Target, the response regulatory domain of the two-component response regulator ORR29 from rice: SAMVIDEDKCHADSTSYMLSAELNFSVTVFTSPIKALDFLQNHAEGVDLVLADVHMEEMNGFDFLKVARELHKSIQVIMMSTETTMYTMKRCVKLGAQFLVNKPLDAGTIKNLWQYVD

Starting binder, a nanobody (VHH), with each chain numbered sequentially from its first residue: QVQLVESGGGLVQAGDSLRLSCAASGRTSGILYYAWFRQAPGKEREFVAAIFRILGKTYYADSVRGRFTISKDNAKNTVNLRMNSLKSEDTAIYYCAASDEYLGDLGPDPEDYQYWGQGTQVTVSS

Co-folded model of the target and the binder:
């Protein structure tokens, strides 16, 4: 199963729909990174992949990535951003993200995410 | 809408141990940090210890590190401060505090906490 965290409800639902449709994932959507961390604290064994936005006001995505990785060191997190600069990519990798993808996500990008599930 | 009520304070001798408890009630699901602060007469309120709810990570002022232990009992919804090897310098009113904002790795500033208890007096006699 997968988890999508994006404060923009429309983008979060679009991403969730694509993951379900293209990869047949069971997807849980959060518009609050804090509520997502609560969920992970209690249900992490069922989550194979996390897609999280970099730019969130409640808690930026880099902080989310750090906390999520400390909760579950093996969790696979892919960050999403409208800006995929070299700096942003290097920071994501340094913090333990598996990959950084550009928003908006397209079907091709989504189809490649199966590599991180198992 | 979060209420915090401290208990466990009292008069003890130097070297003794004491356990403070803070009962949290109300809308506590949004709380990210619980902390203890203390204030001695004529001094500013000072940070003692904090716990980050999600990771359970704990933070301590240098003056209490190794002697005090903060913990959270989720079943009772209480935050505890176990104080060992008490010194006369530990004499103060101890306040329980809570924050619903993400503070990063540290939260020593009283202004970062939105909810406060009324305090419990700890007096350590020599």
């Amino acid at each position: 199963s997968a988890m999508v965290i994006d404060e923009d409800k429309c983008h979060a639902d679009s991403t969730s729909y694509m993951l379900s449709a293209e990869l047949n994932f069971s997807v849980t959507v959060f518009t609050s990174p804090i509520k997502a961390l609560d969920f992970l604290q209690n249900h992490a064994e069922g989550v194979d992949l996390v897609l999280a936005d970099v730019h969130m006001e409640e808690m930026n995505g880099f902080d989310f990535l750090k906390v999520a990785r400390e909760l579950h060191k093996s969790i696979q997190v892919i960050m999403m951003s409208t800006e995929t600069t070299m700096y942003t990519m290097k920071r994501c990798v340094k913090l333990g993200a598996q990959f950084l993808v550009n928003k908006p996500l397209d079907a091709g990008t989504i189809k490649n995410l199966w590599q991180y599930v198992d | 809408q979060v209420q915090l009520v401290e208990s466990g304070g009292g008069l003890v001798q130097a070297g003794d141990s004491l356990r403070l408890s803070c009962a949290a009630s109300g809308r506590t699901s949004g709380i990210l940090y619980y902390a203890w602060f203390r204030q001695a007469p004529g001094k500013e309120r000072e940070f003692v210890a904090a716990i980050f709810r999600i990771l359970g990570k704990t933070y301590y002022a240098d003056s209490v590190r190794g002697r005090f232990t903060i913990s959270k009992d989720n079943a009772k919804n209480t935050v505890n401060l176990r104080m060992n090897s008490l010194k006369s310098e530990d004499t103060a009113i101890y306040y329980c505090a809570a924050s619903d904002e993400y503070l990063g790795d540290l939260g020593p500033d009283p202004e970062d906490y939105q909810y406060w208890g009324q305090g419990t007096q700890v007096t350590v006699s020599s």

The structures here are predicted, and each verdict on binding was computed from how the modelled interface scored; nothing was measured.

## Step 1: S29N/R53Y

The first step made two substitutions in the starting nanobody, the first parent. S29N, in the CDR1 loop, exchanged a small polar side chain for a larger polar one. R53Y, in CDR2, replaced a long, positively charged side chain with an aromatic ring. What S29 and R53 touched cannot be said, because the model did not place the starting binder on the target reliably.

Together, the substitutions were predicted to be deleterious, so the starting design remained the parent. The variant had no trustworthy placement either, so there are no contacts to explain the result. One possible factor is the loss of arginine's positive charge, but the paired change cannot separate that from the effect of S29N.

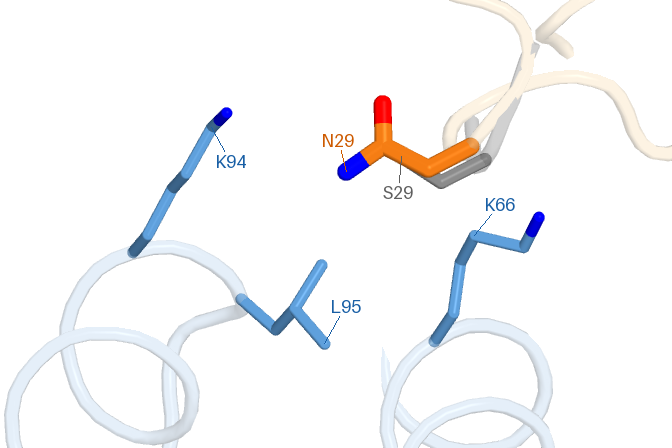
Close-up of S29N, with the old side chain in gray, the new one in orange and target residues K66, K94 and L95 in blue. Throughout, dashed lines are the polar contacts of just the one model drawn; the discussion ignores those that don't recur across predictions.

## Step 2: Y34M/Q114D

Y34M, in CDR1, replaced an aromatic side chain that carries a hydroxyl with a flexible, nonpolar one. Q114D, late in CDR3, turned a neutral polar side chain into a negatively charged one. The parent was still the starting design, so the earlier contacts of Y34 and Q114 were unknown.

This pair was predicted to be beneficial, and both substitutions were carried forward into a new parent. The binder now had a placement clear enough to read, yet neither M34 nor D114 held steady contact with the target. Any benefit is therefore probably indirect, perhaps through the binder's own loops. The contacts do not show how, or which substitution mattered more.

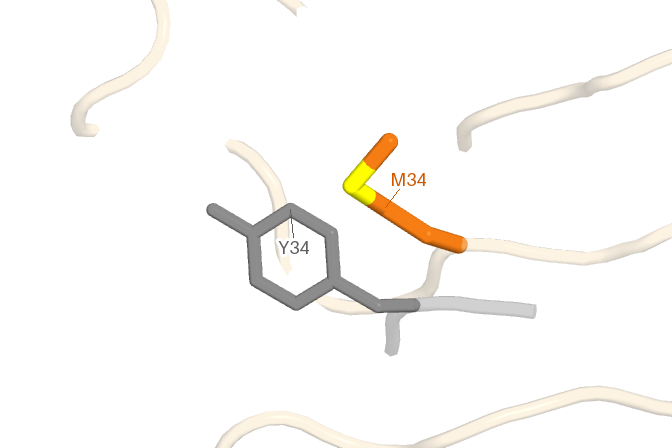
Close-up of Y34M, with no target residue near enough to be drawn.

## Step 3: G104D

G104 sits in the middle of CDR3. It has no side chain beyond a hydrogen, and it made no steady contact with the target. G104D put a negatively charged side chain at that position.

The substitution was expected to hurt binding badly, and the parent stayed as it was. The model no longer placed the binder with any confidence, so no new contacts can be read. Since G104 had no target contact to lose, the likelier problem is the added bulk and charge in the loop, though this is only an inference.

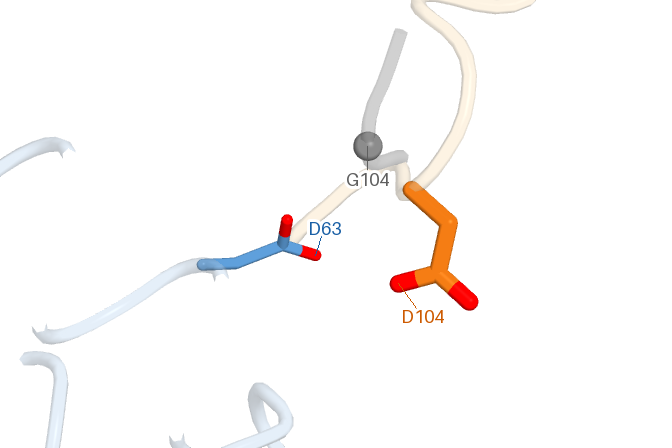
Close-up of G104D, with target residue D63.

## Step 4: L32A/E101R

In CDR1, L32 rested against the target's I34, a nonpolar helix residue; L32A kept the nonpolar character but shortened the side chain. In CDR3, E101 had no steady partner on the target, and E101R reversed its charge from negative to positive.

Binding was expected to improve with this pair, and both substitutions joined the parent. A32 still lay against I34, while R101 came into light contact with the target's E58. Elsewhere, the binder's F52 now lay against V67, and the backbone of Y102 formed a hydrogen bond with the backbone of E58. There were costs too: L55 lost a backbone hydrogen bond to Q41, and R27 came close to K35, which carries the same positive charge. A positive side chain near the negative E58 is a plausible contributor, but the two substitutions were not separated.

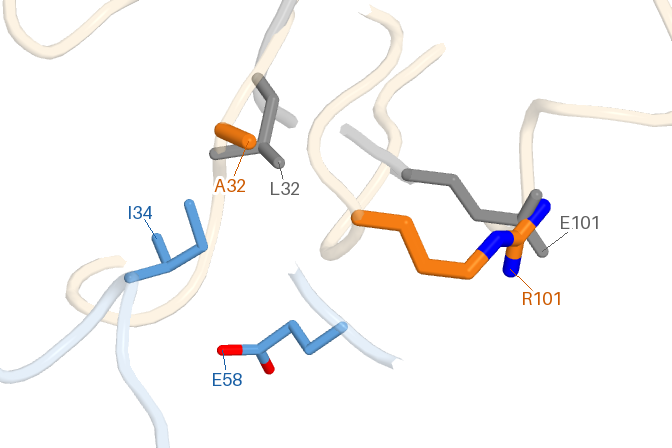
Close-up of L32A/E101R, with target residues I34 and E58.

## Step 5: I54H/Y102N

Both parent residues had clear roles here. I54, in CDR2, nestled against the target's L37, D38 and L71. Y102, in CDR3, lay against M59 and D63, and its backbone was hydrogen-bonded to that of E58. I54H brought in a polar ring, and Y102N replaced a large aromatic side chain with a small polar one.

The combination was predicted to be strongly deleterious, and neither substitution was kept. The model lost its reliable placement of the binder, so contacts for H54 and N102 cannot be described. Both changes put more polar side chains where larger nonpolar surfaces had met the target, which may explain the loss. The pair alone does not show which change did more harm.

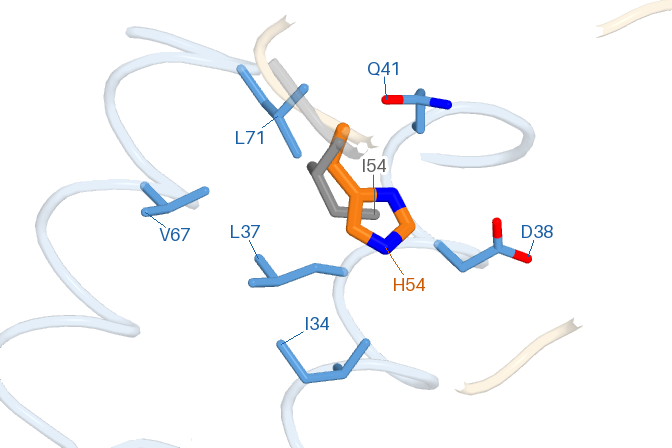
Close-up of I54H, laid onto the earlier design's pose, with target residues I34, L37, D38, Q41, V67 and L71.

## Step 6: I54Q/R101W

I54 still sat against L37, D38 and L71 of the target, and R101 lightly touched E58. I54Q made the CDR2 side chain polar while keeping it fairly long. R101W exchanged the positive charge in CDR3 for a large aromatic ring.

A large loss was predicted, and the parent did not change. No dependable placement remained, so the new contacts are unknown. Glutamine's polar end is a poor match for the leucines that I54 had met, while tryptophan cannot offer E58 a positive charge. Either could have contributed.

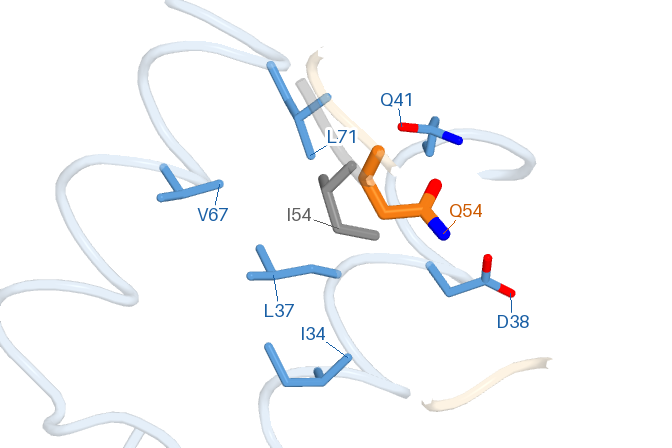
Close-up of I54Q, laid onto the earlier design's pose, with target residues I34, L37, D38, Q41, V67 and L71.

## Step 7: S29V

S29, in CDR1, lay at the edge of the interface, with only slight contact to the target's I34, K35 and D38. S29V replaced its hydroxyl-bearing side chain with a nonpolar, branched one.

On its own, this substitution was predicted to be deleterious, and S29 was retained. V29 kept faint contact with K35 and D38 but lost the touch on I34. The likely reason is polarity: valine offers nothing polar to the charged K35 and D38.

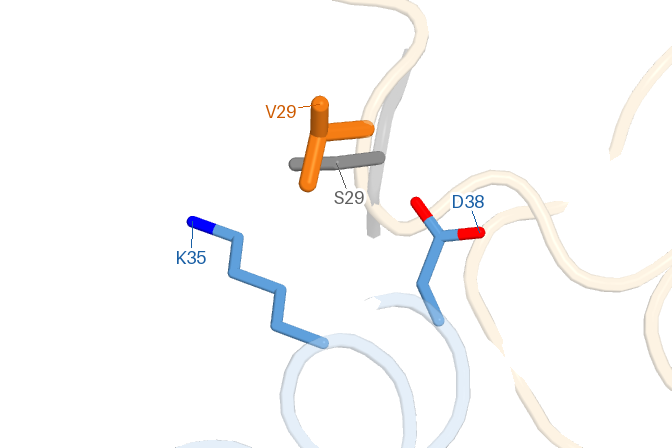
Close-up of S29V, with target residues K35 and D38.

## Step 8: L106G

L106 is in CDR3, and in the parent it had no steady contact with the target. L106G removed its whole nonpolar side chain, leaving a small and more flexible residue.

The change was expected to help, and G106 became part of the parent. G106 made no steady target contact either, so the gain did not come from a new partner at this position. The one recorded difference lay elsewhere: the binder's R27 no longer sat close to the target's K35. Less repulsion between two positive charges may have contributed, but the contacts offer no fuller explanation.

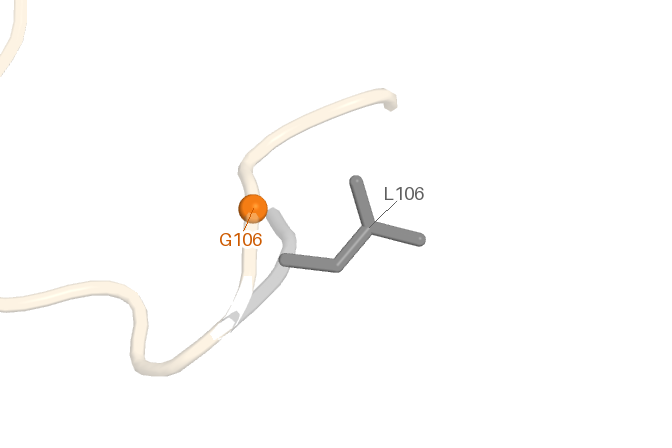
Close-up of L106G, with no target residue near enough to be drawn.

## Step 9: Y102N

Here Y102N was made alone, in the updated parent. Y102 still lay against the target's M59 and D63, with its backbone hydrogen-bonded to the backbone of E58. Asparagine is smaller and polar, and has no aromatic ring.

The substitution was predicted to be strongly deleterious, and Y102 stayed. Again the binder had no reliable placement, so N102's contacts cannot be read. This step isolates the position: losing tyrosine was enough for a large predicted loss without any change at I54. The missing aromatic surface against M59 is the likeliest reason.

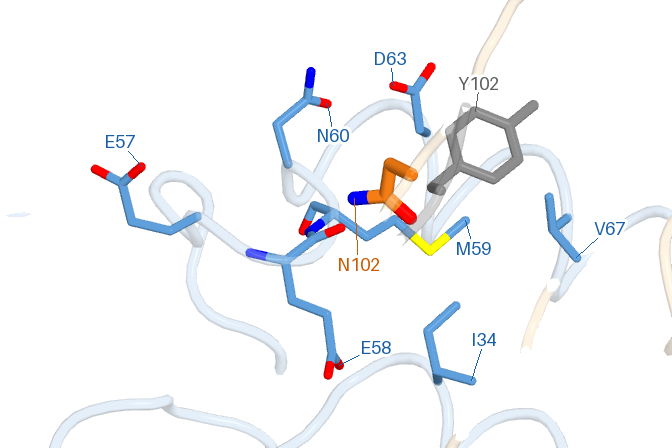
Close-up of Y102N, laid onto the earlier design's pose, with target residues I34, E57, E58, M59, N60, D63 and V67.

## Step 10: I54D/R101K

In this parent, I54 met L37, D38 and L71, and its backbone also made a hydrogen bond to Q41. R101 kept its light contact with E58. I54D placed a negative charge in CDR2, whereas R101K preserved the positive charge in CDR3 on a different side chain.

Binding was expected to suffer greatly, so both original residues were kept. The variant had no placement that could be trusted. Aspartate would bring a negative charge toward the target's negative D38 and nonpolar leucines, a likely mismatch. Because R101K was made at the same time, however, I54D cannot be given all the blame.

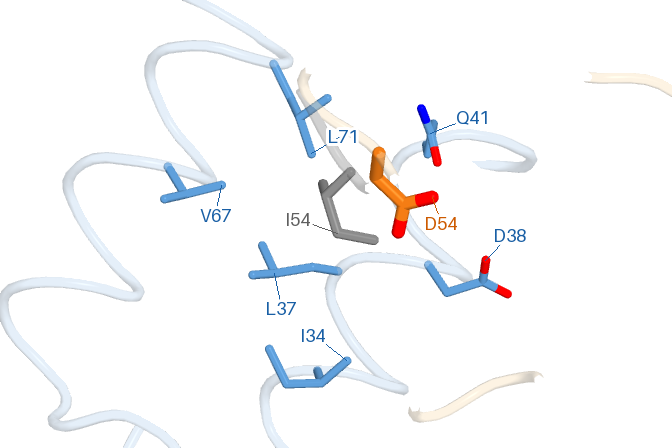
Close-up of I54D, laid onto the earlier design's pose, with target residues I34, L37, D38, Q41, V67 and L71.

## Step 11: I54Y

This step changed I54 alone. The parent isoleucine had the same contacts as before: L37, D38 and L71 around it, and a backbone hydrogen bond to Q41. Tyrosine is much larger, with an aromatic ring and a polar hydroxyl.

I54Y was predicted to be deleterious, a plain loss rather than a large one, and it was not carried forward. The binder still had a readable placement. Y54 lay against L37, D38 and Q41, but contact with L71 was gone, as was the backbone hydrogen bond to Q41. The backbone bond between Y102 and E58 also disappeared. Tyrosine's extra size probably suited this site less well than the compact isoleucine.

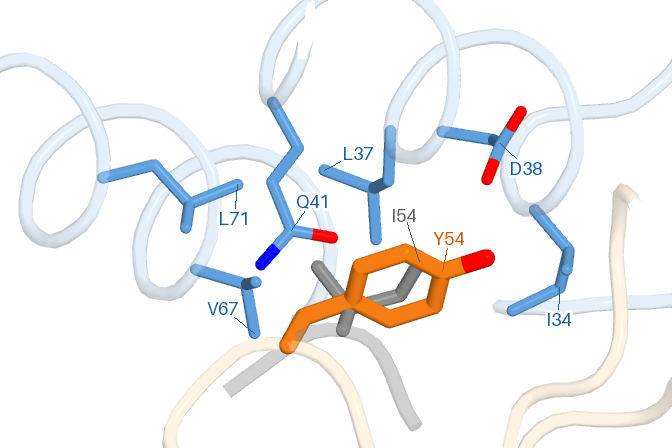
Close-up of I54Y, with target residues I34, L37, D38, Q41, V67 and L71.

## Step 12: I54V/R101E

I54V was a mild change, from one branched nonpolar side chain to a slightly smaller one. R101E was more drastic, reversing the charge. In the parent, I54 met L37, D38 and L71 and its backbone bonded to Q41, while R101 lightly touched E58.

The pair was predicted to be strongly deleterious, and the parent was unchanged. Without a dependable placement, neither new residue's contacts can be described. A negative E101 near the target's negative E58 offers one plausible reason. Valine's smaller surface may also have mattered, and the step cannot separate the two.

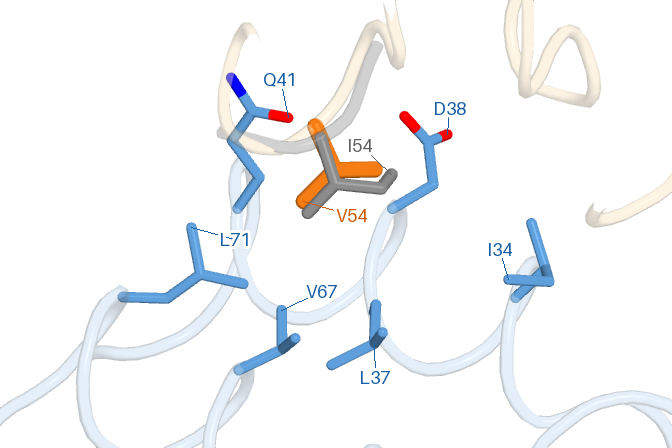
Close-up of I54V, with target residues I34, L37, D38, Q41, V67 and L71.

## Step 13: D100R

D100, at the start of the CDR3 stretch that meets the target, was only in slight contact with I34 and E58. D100R replaced its short, negative side chain with a long, positive one.

This substitution was predicted to be beneficial, and R100 entered the parent. Its contacts were as slight as before and involved the same target residues, I34 and E58. What changed was the charge: aspartate would tend to repel the negative E58, while arginine would tend to attract it. That is a reasonable inference, although no firm salt bridge appeared in the model.

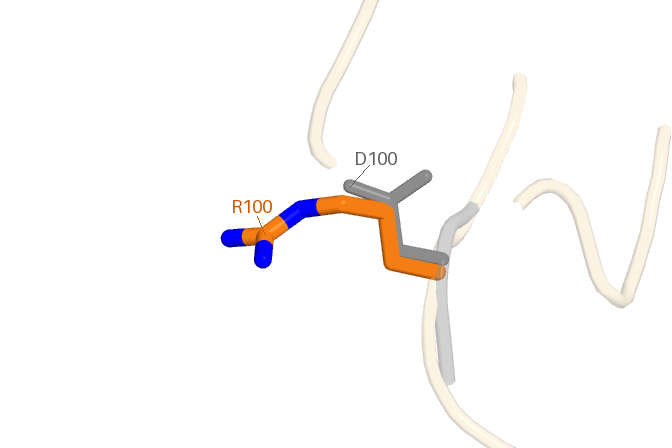
Close-up of D100R, with no target residue near enough to be drawn.

## Step 14: D109P

D109 lies later in CDR3, and it had no steady contact with the target. D109P removed a negative charge and introduced proline, a more rigid residue.

The substitution was predicted to be neutral, and D109 remained in the parent. P109 had no steady target contact either. With no partner before or after, a result of about no change is unsurprising.

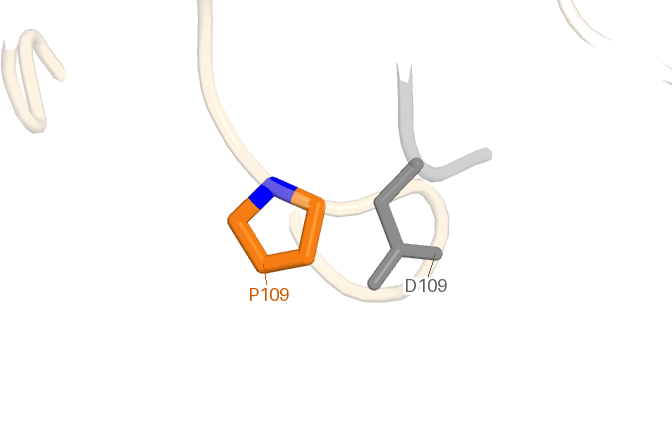
Close-up of D109P, with no target residue near enough to be drawn.

## Step 15: G30N/L55V

G30, in CDR1, lightly touched the target's I34 and K35. L55, in CDR2, lay firmly against V67, E70 and L71. G30N added a polar side chain, while L55V shortened a nonpolar one.

Together they were expected to hurt, and neither was kept. N30 gained a closer contact with K35, but V55 only grazed Q41, V67 and E70 and no longer reached L71. The weaker nonpolar contact from the smaller valine is the likelier cause, though G30N was never modelled separately.

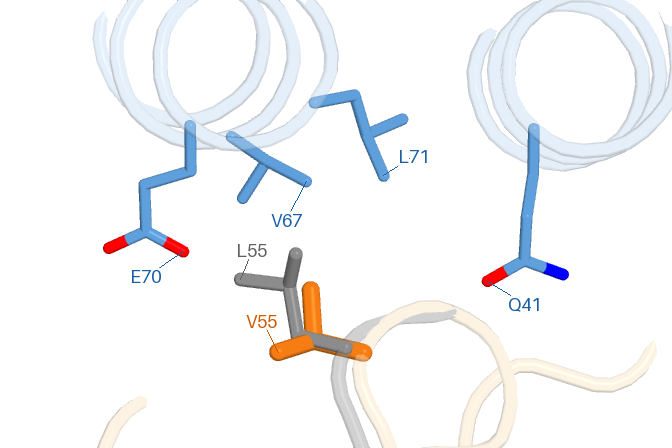
Close-up of L55V, with target residues Q41, V67, E70 and L71.

## Step 16: M34T/R100D

M34 had no steady contact with the target, and R100 had its slight contacts with I34 and E58. M34T introduced a smaller, polar side chain in CDR1. R100D restored the negative charge that position 100 had carried originally.

The pair was predicted to be deleterious, and M34 and R100 stayed in the parent. T34 still lacked a steady partner, and D100 touched I34 and E58 as faintly as R100 had. The backbone hydrogen bond from I54 to Q41 was lost. A negative residue near E58 fits the loss, in line with the isolated change at position 100, but M34T may also have contributed.

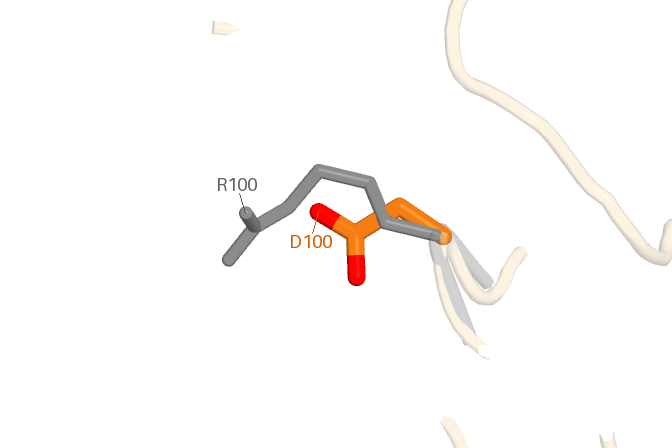
Close-up of R100D, with no target residue near enough to be drawn.

## Step 17: F52Y

F52, in CDR2, rested against V67, a nonpolar residue on a target helix. F52Y kept the aromatic ring and added a hydroxyl.

The result was expected to be a severe loss of binding, and F52 was retained. The model no longer gave a reliable placement, so Y52's contacts are unknown. The added polar group beside nonpolar V67 is the probable reason, since the ring itself was preserved.

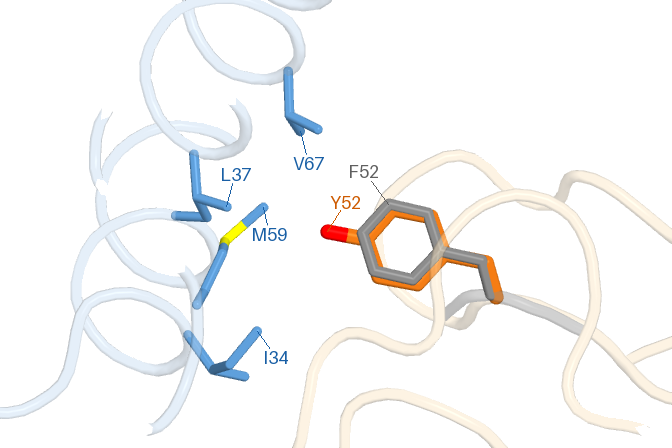
Close-up of F52Y, with target residues I34, L37, M59 and V67.

## The final design

The best design overall was the parent from step 13, which carries Y34M, Q114D, L32A, E101R, L106G and D100R: QVQLVESGGGLVQAGDSLRLSCAASGRTSGIAYMAWFRQAPGKEREFVAAIFRILGKTYYADSVRGRFTISKDNAKNTVNLRMNSLKSEDTAIYYCAASRRYLGDGGPDPEDYDYWGQGTQVTVSS

It was predicted to be far better than the starting nanobody, and its modelled interface is moderately confident.

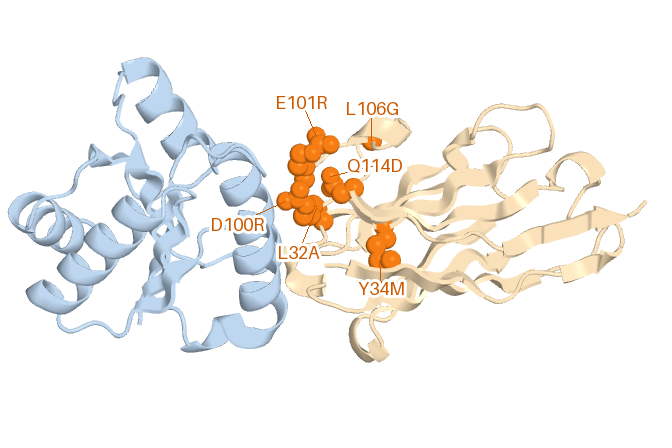
The whole final complex, with the target in pale blue, the binder in pale orange and the side chains that differ from the start as orange spheres.

## What this target wants from a binder

The predictions favor a nonpolar CDR2 set against the target's helices. F52 meets V67, and even an added hydroxyl was costly there. I54 meets L37, D38 and L71, while its backbone bonds to Q41. A compact, branched nonpolar side chain appears to suit this position: tyrosine alone was worse, and histidine, glutamine, aspartate and valine all appeared in poor designs, though always alongside another substitution. L55 covers V67, E70 and L71, and its full length seems useful, with the caution that L55V was paired with G30N.

In CDR3, Y102 is the clearest requirement. It meets M59 and D63, its backbone bonds to that of E58, and asparagine alone brought a large predicted loss.

Charge matters around this core. Near E58, the predictions favor arginine over aspartate at position 100. Arginine at 101 is plausible for the same reason, but it was never isolated. R53 forms a salt bridge with D38 in the final model, which supports keeping a positive side chain there. Near K35, further positive charge is best avoided; R27 sits close to it in the final design and remains a possible weak point.

In CDR1, a small nonpolar A32 is enough to meet I34, and serine is favored over valine at position 29. Residues without target contacts still deserve care: G104 did not tolerate aspartate, L106 was better as glycine, and D109 could become proline with little predicted effect.